A nanobody against a YgjP-like metallopeptidase domain protein

An isoleucine stood out from a helix of the target, a YgjP-like metallopeptidase domain-containing protein from Oscillatoriales, with leucines nearby and charged residues at either end of the patch. The binder was a nanobody of 121 residues. Structures and outcomes alike were computed, with each reported effect resting on a model's assessment of the interface and none on measurement.

Target sequence: MTTSKSPTDYQITIAQIPVQVIRKSIKNLHIGVYPPEGRVRVAAPLHFTDDNIRLAIISRLSWIKKHQAKFAAQPRQSPR

Starting nanobody: QVQLVESGGGLVQAGDSLRLSCAASGLTISTYAMGWFRQAPGREREFVASIYGGGVNDYGTDSVKGRFAISRDNAKNTMYLQMNSLKPEDTAVYYCAAVRAGGSGRYYGYWGQGTQVTVSS

Folding the sequences together gives this model.
Amino acid sequence: MTTSKSPTDYQITIAQIPVQVIRKSIKNLHIGVYPPEGRVRVAAPLHFTDDNIRLAIISRLSWIKKHQAKFAAQPRQSPR
Amino acid sequence: QVQLVESGGGLVQAGDSLRLSCAASGLTISTYAMGWFRQAPGREREFVASIYGGGVNDYGTDSVKGRFAISRDNAKNTMYLQMNSLKPEDTAVYYCAAVRAGGSGRYYGYWGQGTQVTVSS
């Protein structure tokens, strides 16, 4: 658990996957998997509970893992 | 209308096994992602295991991997958590959950009321 936890930005772990959670003034929950290492970020409506966010992540675990695998297969960019 | 009811919790000794059940009504578990979470006093709810689609299983930590096994029986509309080689650190209230994504970013999720598991040394 990070010491910088706030109601709008924190991290949780589901199925050994670290997930950054950011609460925003939005209507719909969004889950993204980002280069280069496949970092997972959830943008959640302000009214979602932490438990609802955990459930949303579970519902998309296969999708998350598939996309993380795509990034793990890509060559890493290195400083020259 | 949707109800998830956990059972099978109790007081056991370290090294024992216990099987938790989650009986569902008002939904068909084969069409949901199903999972187990646990919460010890003073701690945040922790992911334990999930089962999705055609039997894809995920587990939360190395400490439970190899000791716990999630399964389901679609004919009985019931999910299970087999817990072997129990340790005092497994003491918690265990919750089952069901979730399915809907259109437009909506999620339909349900929690059970929990069942207490206490492991004494």

Numbering runs sequentially along each chain and follows no antibody scheme. The isoleucine, target Ile58, initially met binder Ala33 in CDR1, Phe37 and Phe47 in the framework, and Val99 in CDR3. Binder Glu44, Arg45 and Asp58 formed salt bridges with target Arg54, Asp51 and Lys65, respectively. Each round edited the best design so far, called the template.

The first round combined Gly105Asp, Tyr107Trp and Gly109Thr in CDR3, and the predicted verdict was that binding worsened. Binder Tyr107 had rested against target Leu29, Ala56 and Ser59, while the glycines only grazed the target. The variant could not be placed with confidence. All three side chains grew, so crowding was a possible cause.

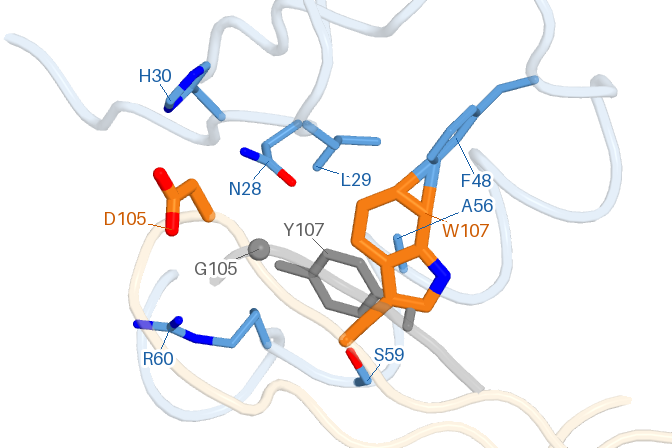
Tyr107Trp and Gly105Asp near target Leu29, Ala56 and Ser59, with old side chains gray, new ones orange and target residues blue. These views use one predicted model apiece and draw its polar contacts as dashes; the discussion ignores those that don't recur across predictions.

What Ser50Tyr, Tyr107Gln and Tyr110Val did to modelled binding was weaken it greatly, and no reliable arrangement emerged. Glutamine removed the ring that had lain against target Leu29, while tyrosine added bulk in CDR2, where serine had just reached target Ile58 and Leu61. Either might have been costly.

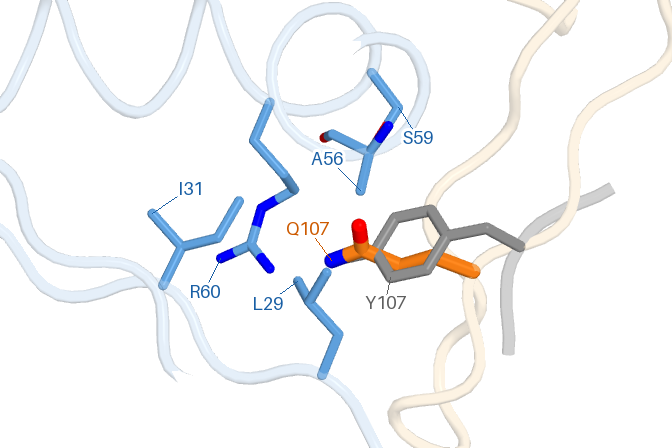
Tyr107Gln with target Leu29, Ala56 and Ser59.

For Ser50Arg with Tyr107Pro, the bottom line was much poorer predicted binding. The docking was again uncertain. Arginine brought a long, charged chain toward a hydrophobic patch, and proline both removed the aromatic ring and constrained the CDR3 backbone.

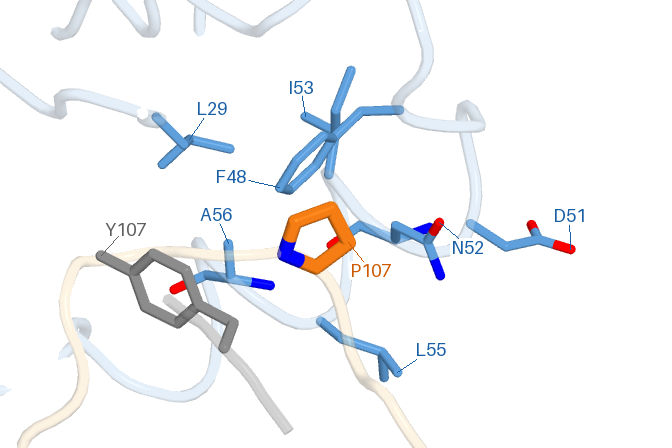
Tyr107Pro laid onto the earlier design's pose, with target Leu29, Leu55 and Ala56.

Against the template, Tyr52Arg alone was predicted to make a poorer binder. This CDR2 tyrosine had brushed target Ser62, and arginine instead hydrogen-bonded to the backbone of target Ser59. However, binder Arg45, Asp58 and Val99 lost their packing against target Asp51, Ala15 and Ile58, respectively. The new bond apparently did not repay the disturbance.

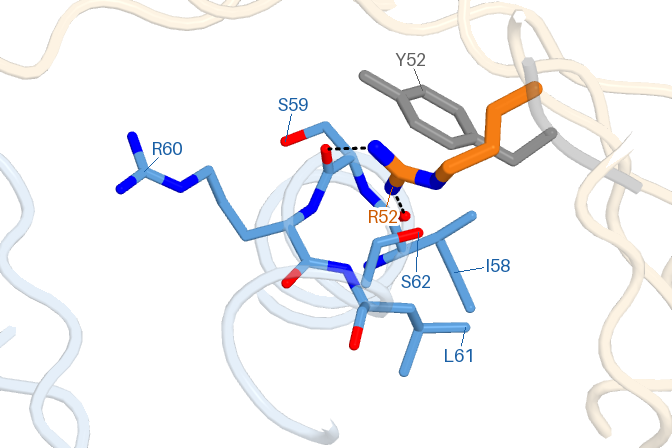
Tyr52Arg with target Ser59 and Ser62.

The computed call for Ala33Phe, Ser50Val and Gly105Ile was a large loss, with no dependable structure. Binder residues 33 and 50 both faced target Ile58, and Gly105 lay by target Asn28 and Leu29. Hydrophobic side chains help only where they fit, and these may have lacked room.

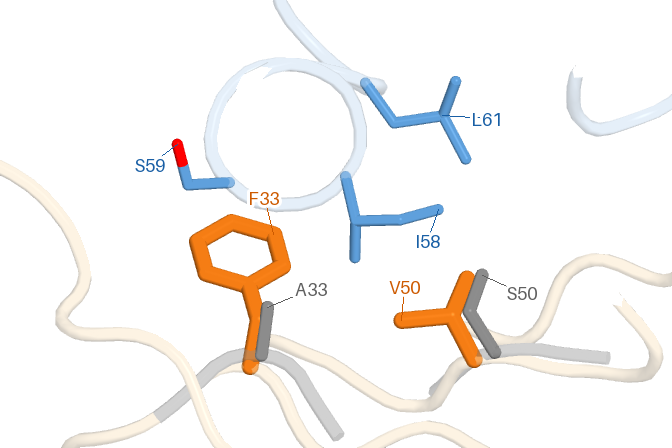
Ala33Phe and Ser50Val with target Ile58, Ser59 and Leu61.

With Asp58Phe, Tyr59Phe and Val99Met, the verdict was that predicted binding worsened sharply. The complex was left unresolved. Phenylalanine could not keep binder Asp58's salt bridge with target Lys65, and methionine lengthened a compact residue already seated on target Leu55, Ile58 and Ser59. Their separate costs were unknown.

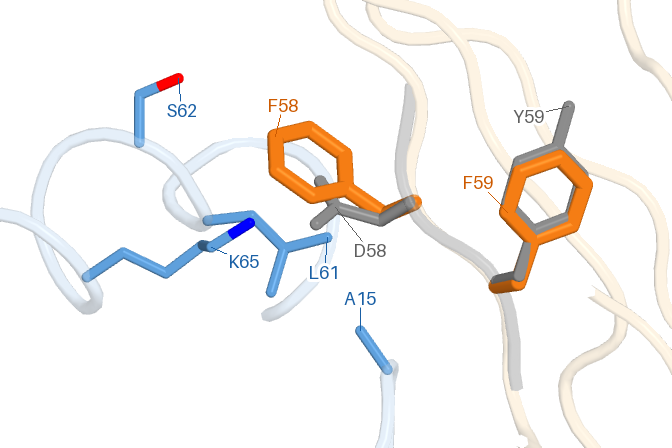
Asp58Phe and Tyr59Phe laid onto the earlier design's pose, with target Ala15, Leu61 and Lys65.

The effect of Ser50Asp, Val56His and Ser104Leu was to weaken modelled binding severely, leaving the orientation in doubt. Binder Val56 had made no steady contact, and Ser104 had a backbone hydrogen bond to target Asn28. A charge beside target Ile58 and Leu61 was one plausible liability.

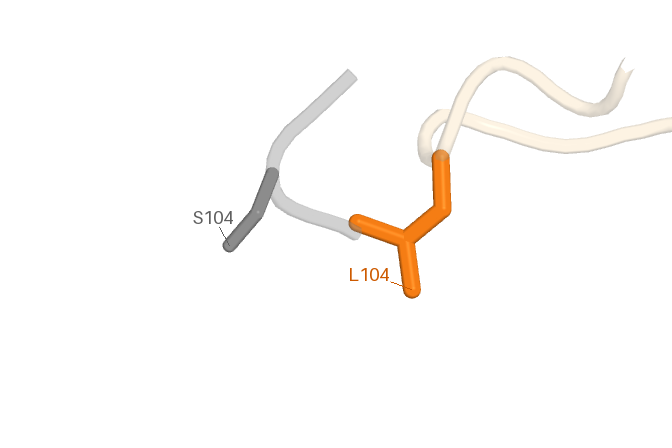
Ser104Leu laid onto the earlier design's pose, with no target residue close enough to be drawn.

Tyr59Gly, Gly109Gln and Tyr110Arg came down to poorer predicted binding. Binder Gln109 hydrogen-bonded to target Asn52 and packed against it and Leu55, but both tyrosine positions lost their light contacts. Binder Glu44's salt bridge, Asp58's packing on target Leu61 and Asp62's hydrogen bond to target Gln16 also disappeared. The scattered losses seemed to outweigh the local gain.

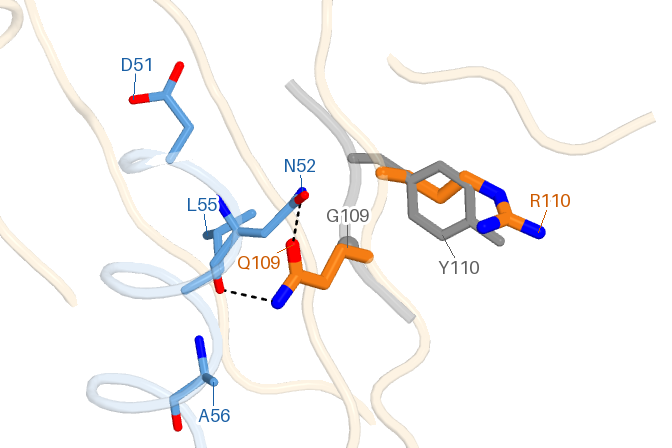
Gly109Gln and Tyr110Arg with target Asn52 and Leu55.

Relative to the template, Asp58Gln, Ser104Phe and Gly105Tyr were expected to make a far poorer binder. No trustworthy placement was found. Glutamine removed the charge facing target Lys65, and two rings entered the stretch of CDR3 that ran beside target Asn28 and Leu29.

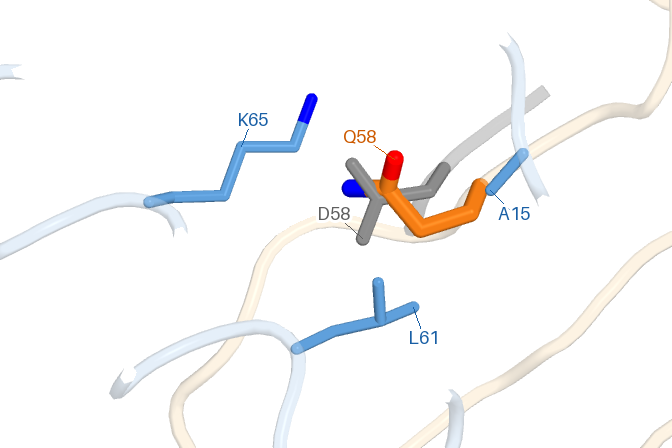
Asp58Gln with target Ala15, Leu61 and Lys65.

The call for Tyr59Ile alone was a predicted loss. The CDR2 tyrosine had only skimmed target Ala15 and Gln16, and isoleucine made no lasting contact. Binder Asp58 also left target Leu61, and Ser104 lost its bond to target Asn28, suggesting that the tyrosine helped position other residues.

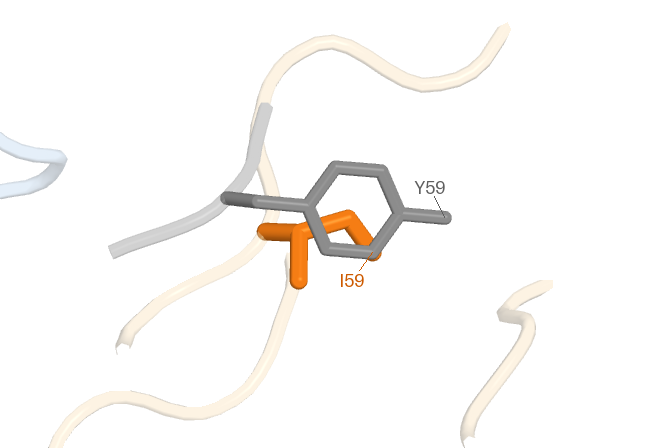
Tyr59Ile, with no target residue close enough to be drawn.

On Ala33Val, the verdict was that modelled binding improved. Valine kept the contact with target Ile58 and added Ser59, although binder Asp58 slipped off target Ala15. Two extra methyl groups probably filled a small gap. Val33 was carried into the template.

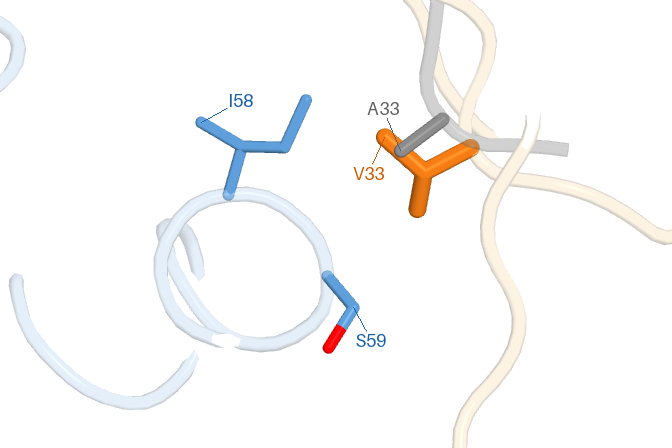
Ala33Val with target Ile58 and Ser59.

What Val99Lys and Tyr110Leu did to predicted binding was weaken it drastically. The model settled on no credible complex. Binder Tyr110 had scarcely met target Leu55, whereas Val99 had covered Leu55 and Ile58, so burying lysine's charge was the likelier, though untested, explanation.

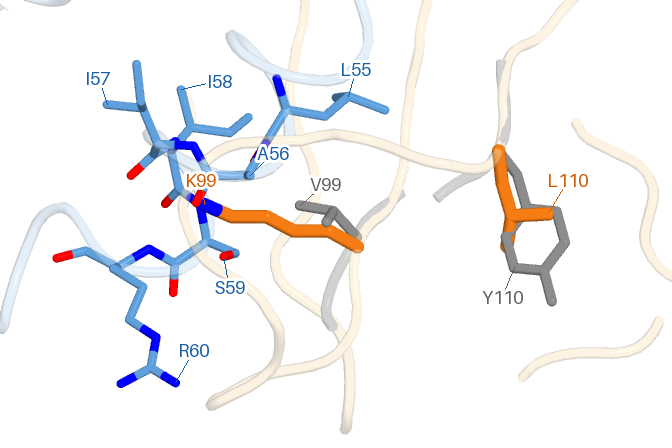
Val99Lys and Tyr110Leu laid onto the earlier design's pose, with target Leu55, Ile58 and Ser59.

The bottom line on Val56Ile was that computed binding was essentially unaffected. Both side chains at this CDR2 position merely brushed target Ser62, so the extra carbon apparently found nothing to cover. The template kept valine.

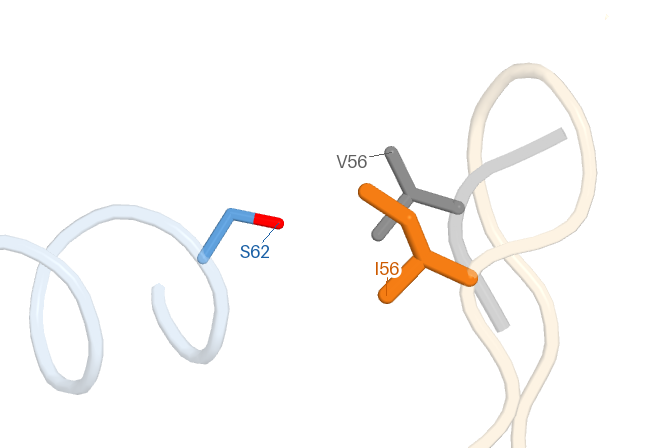
Val56Ile with target Ser62.

Against the template, Tyr52Asn, Ser104Glu and Gly109Ile were predicted to make a better binder. Binder Asn52 hydrogen-bonded to target Ser62, where tyrosine had by then no steady contact. Glu104 kept the backbone bond to target Asn28, and Ile109 packed against target Asn52 and Leu55.

Elsewhere, binder Ala97 reached target Leu55, and Gly105 formed a main-chain hydrogen bond with target Leu29, while Phe37 and Val99 came off target Ile58. CDR3 may have seated more snugly, but no one edit could take the credit. All three were carried forward.

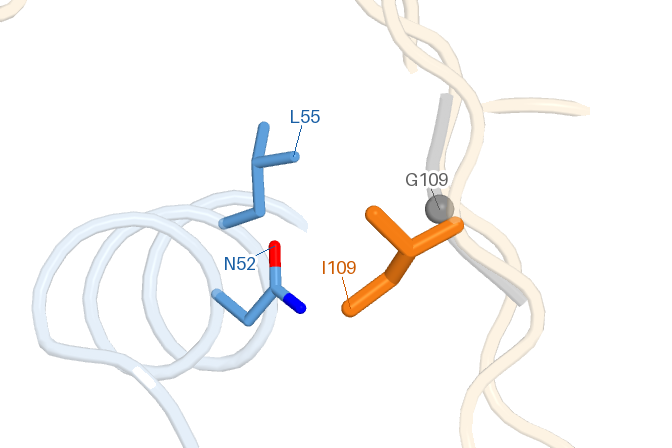
Gly109Ile with target Asn52 and Leu55.

The call for Val33Tyr, Asp58Glu and Gly105Ala was a large predicted loss, and the binder's position became uncertain. Tyrosine may have overfilled the space by target Ile58 and Ser59. Glutamate kept the charge facing target Lys65 but changed its reach, and alanine could have strained the backbone bonded to target Leu29.

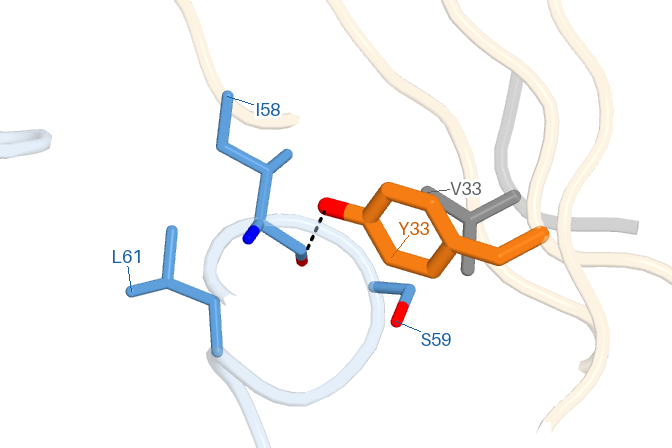
Val33Tyr with target Ile58, Ser59 and Leu61.

For Ser50Ile with Ala101Gly, the verdict was that modelled binding worsened greatly. Binder Ile50 packed on target Ile58, as did Phe37 again, and Tyr107 reached target Arg60, which Gly101 no longer touched. But binder Val33 lost target Ile58, Phe47 lost target Ile14, and Asn52 lost its hydrogen bond. Isoleucine may have displaced its neighbours, or glycine loosened CDR3.

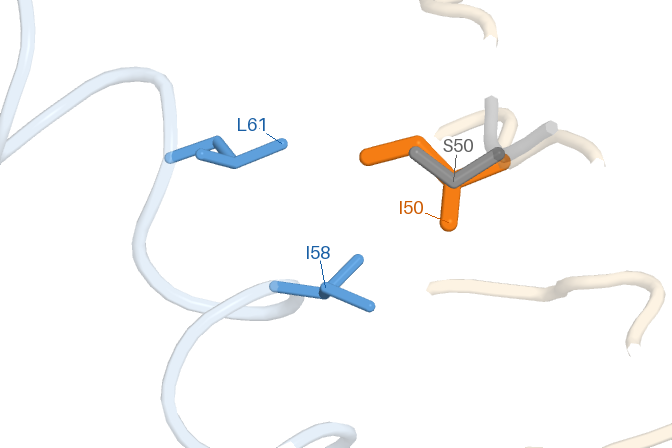
Ser50Ile with target Ile58 and Leu61.

The effect of Val33Ala and Val56Ile together was to strengthen predicted binding. Alanine retained target Ile58 and Ser59, and binder Ile56 now lay against target Leu61 and Lys65. Binder Ser50 closed on target Ile58, Phe37 on Asp51 and Phe47 on Arg54. In exchange, binder Glu44 lost its salt bridge, Arg45 its packing on target Asp51, and Phe47 its contact with target Ile14.

Both edits entered the template, although Val33 had helped earlier and Ile56 had been neutral. Their value seemed to depend on context: the smaller alanine, or the edits adopted in between, may have let isoleucine reach the helix.

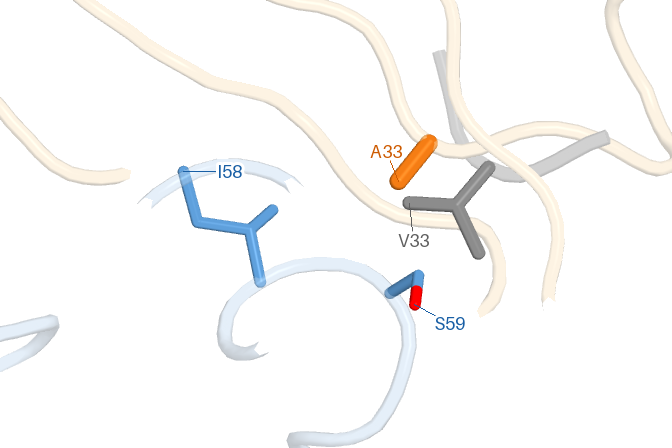
Val33Ala with target Ile58 and Ser59.

Ile29Phe, Thr31Asp and Ala101Pro amounted to little change in expected binding. The two CDR1 positions stayed clear of the target. Binder Pro101 pressed more closely on target Ser59 and Arg60, and binder Asn52 bonded to target Ser62, but Ala33 lost target Ser59. These shifts perhaps cancelled, and the template was retained.

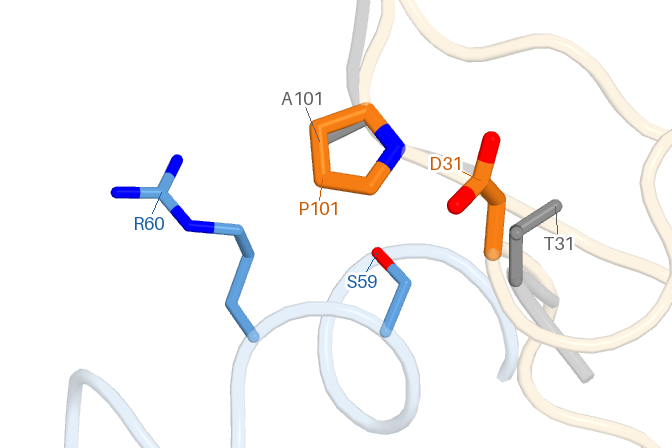
Ala101Pro and Thr31Asp with target Ser59 and Arg60.

The best design overall was the template formed by Val33Ala and Val56Ile. It differed from the start by Tyr52Asn, Val56Ile, Ser104Glu and Gly109Ile, and was predicted to bind far better, through a confidently modelled interface.

Final nanobody: QVQLVESGGGLVQAGDSLRLSCAASGLTISTYAMGWFRQAPGREREFVASINGGGINDYGTDSVKGRFAISRDNAKNTMYLQMNSLKPEDTAVYYCAAVRAGGEGRYYIYWGQGTQVTVSS

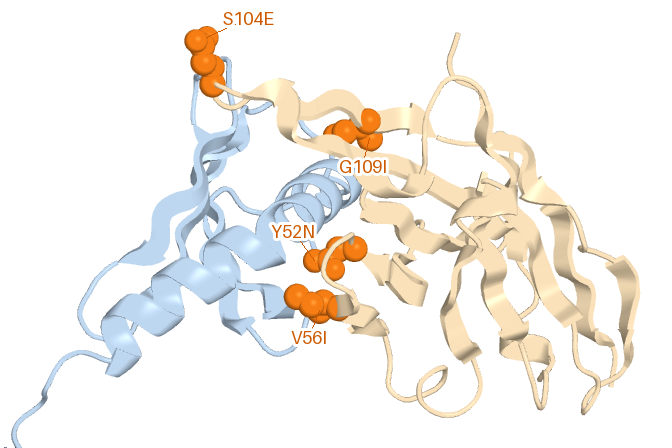
The whole final complex, with the target pale blue, the binder pale orange and side chains that differ from the start as orange spheres.

The predictions favored close, mostly hydrophobic cover of the target helix. Target Leu55 took binder Phe37, Ala97, Val99 and Trp111, while target Ile58 took Phe47 and the small Ala33 and Ser50. Isoleucines suited the flanks, with binder Ile109 on target Asn52 and binder Ile56 on target Leu61 and Lys65. Binder Tyr107 spanned target Leu29, Ala56 and Arg60. Polar anchors joined binder Arg45 to target Asp51, Trp111 to target Asn52, and Gly105 and Asp58 to the backbones of target Leu29 and Ala15.

The predictions also favored alanine or valine over a ring at binder position 33, and keeping Tyr59. A short polar side chain at binder position 52 accompanied a gain, whereas arginine alone brought a loss. Every variant that replaced binder Ser50, Asp58, Val99, Gly105 or Tyr107 fared worse, though always with other edits present. Above all, the modelled results argued against bulk or charge near target Leu55 and Ile58, and against new contacts gained at the expense of existing ones.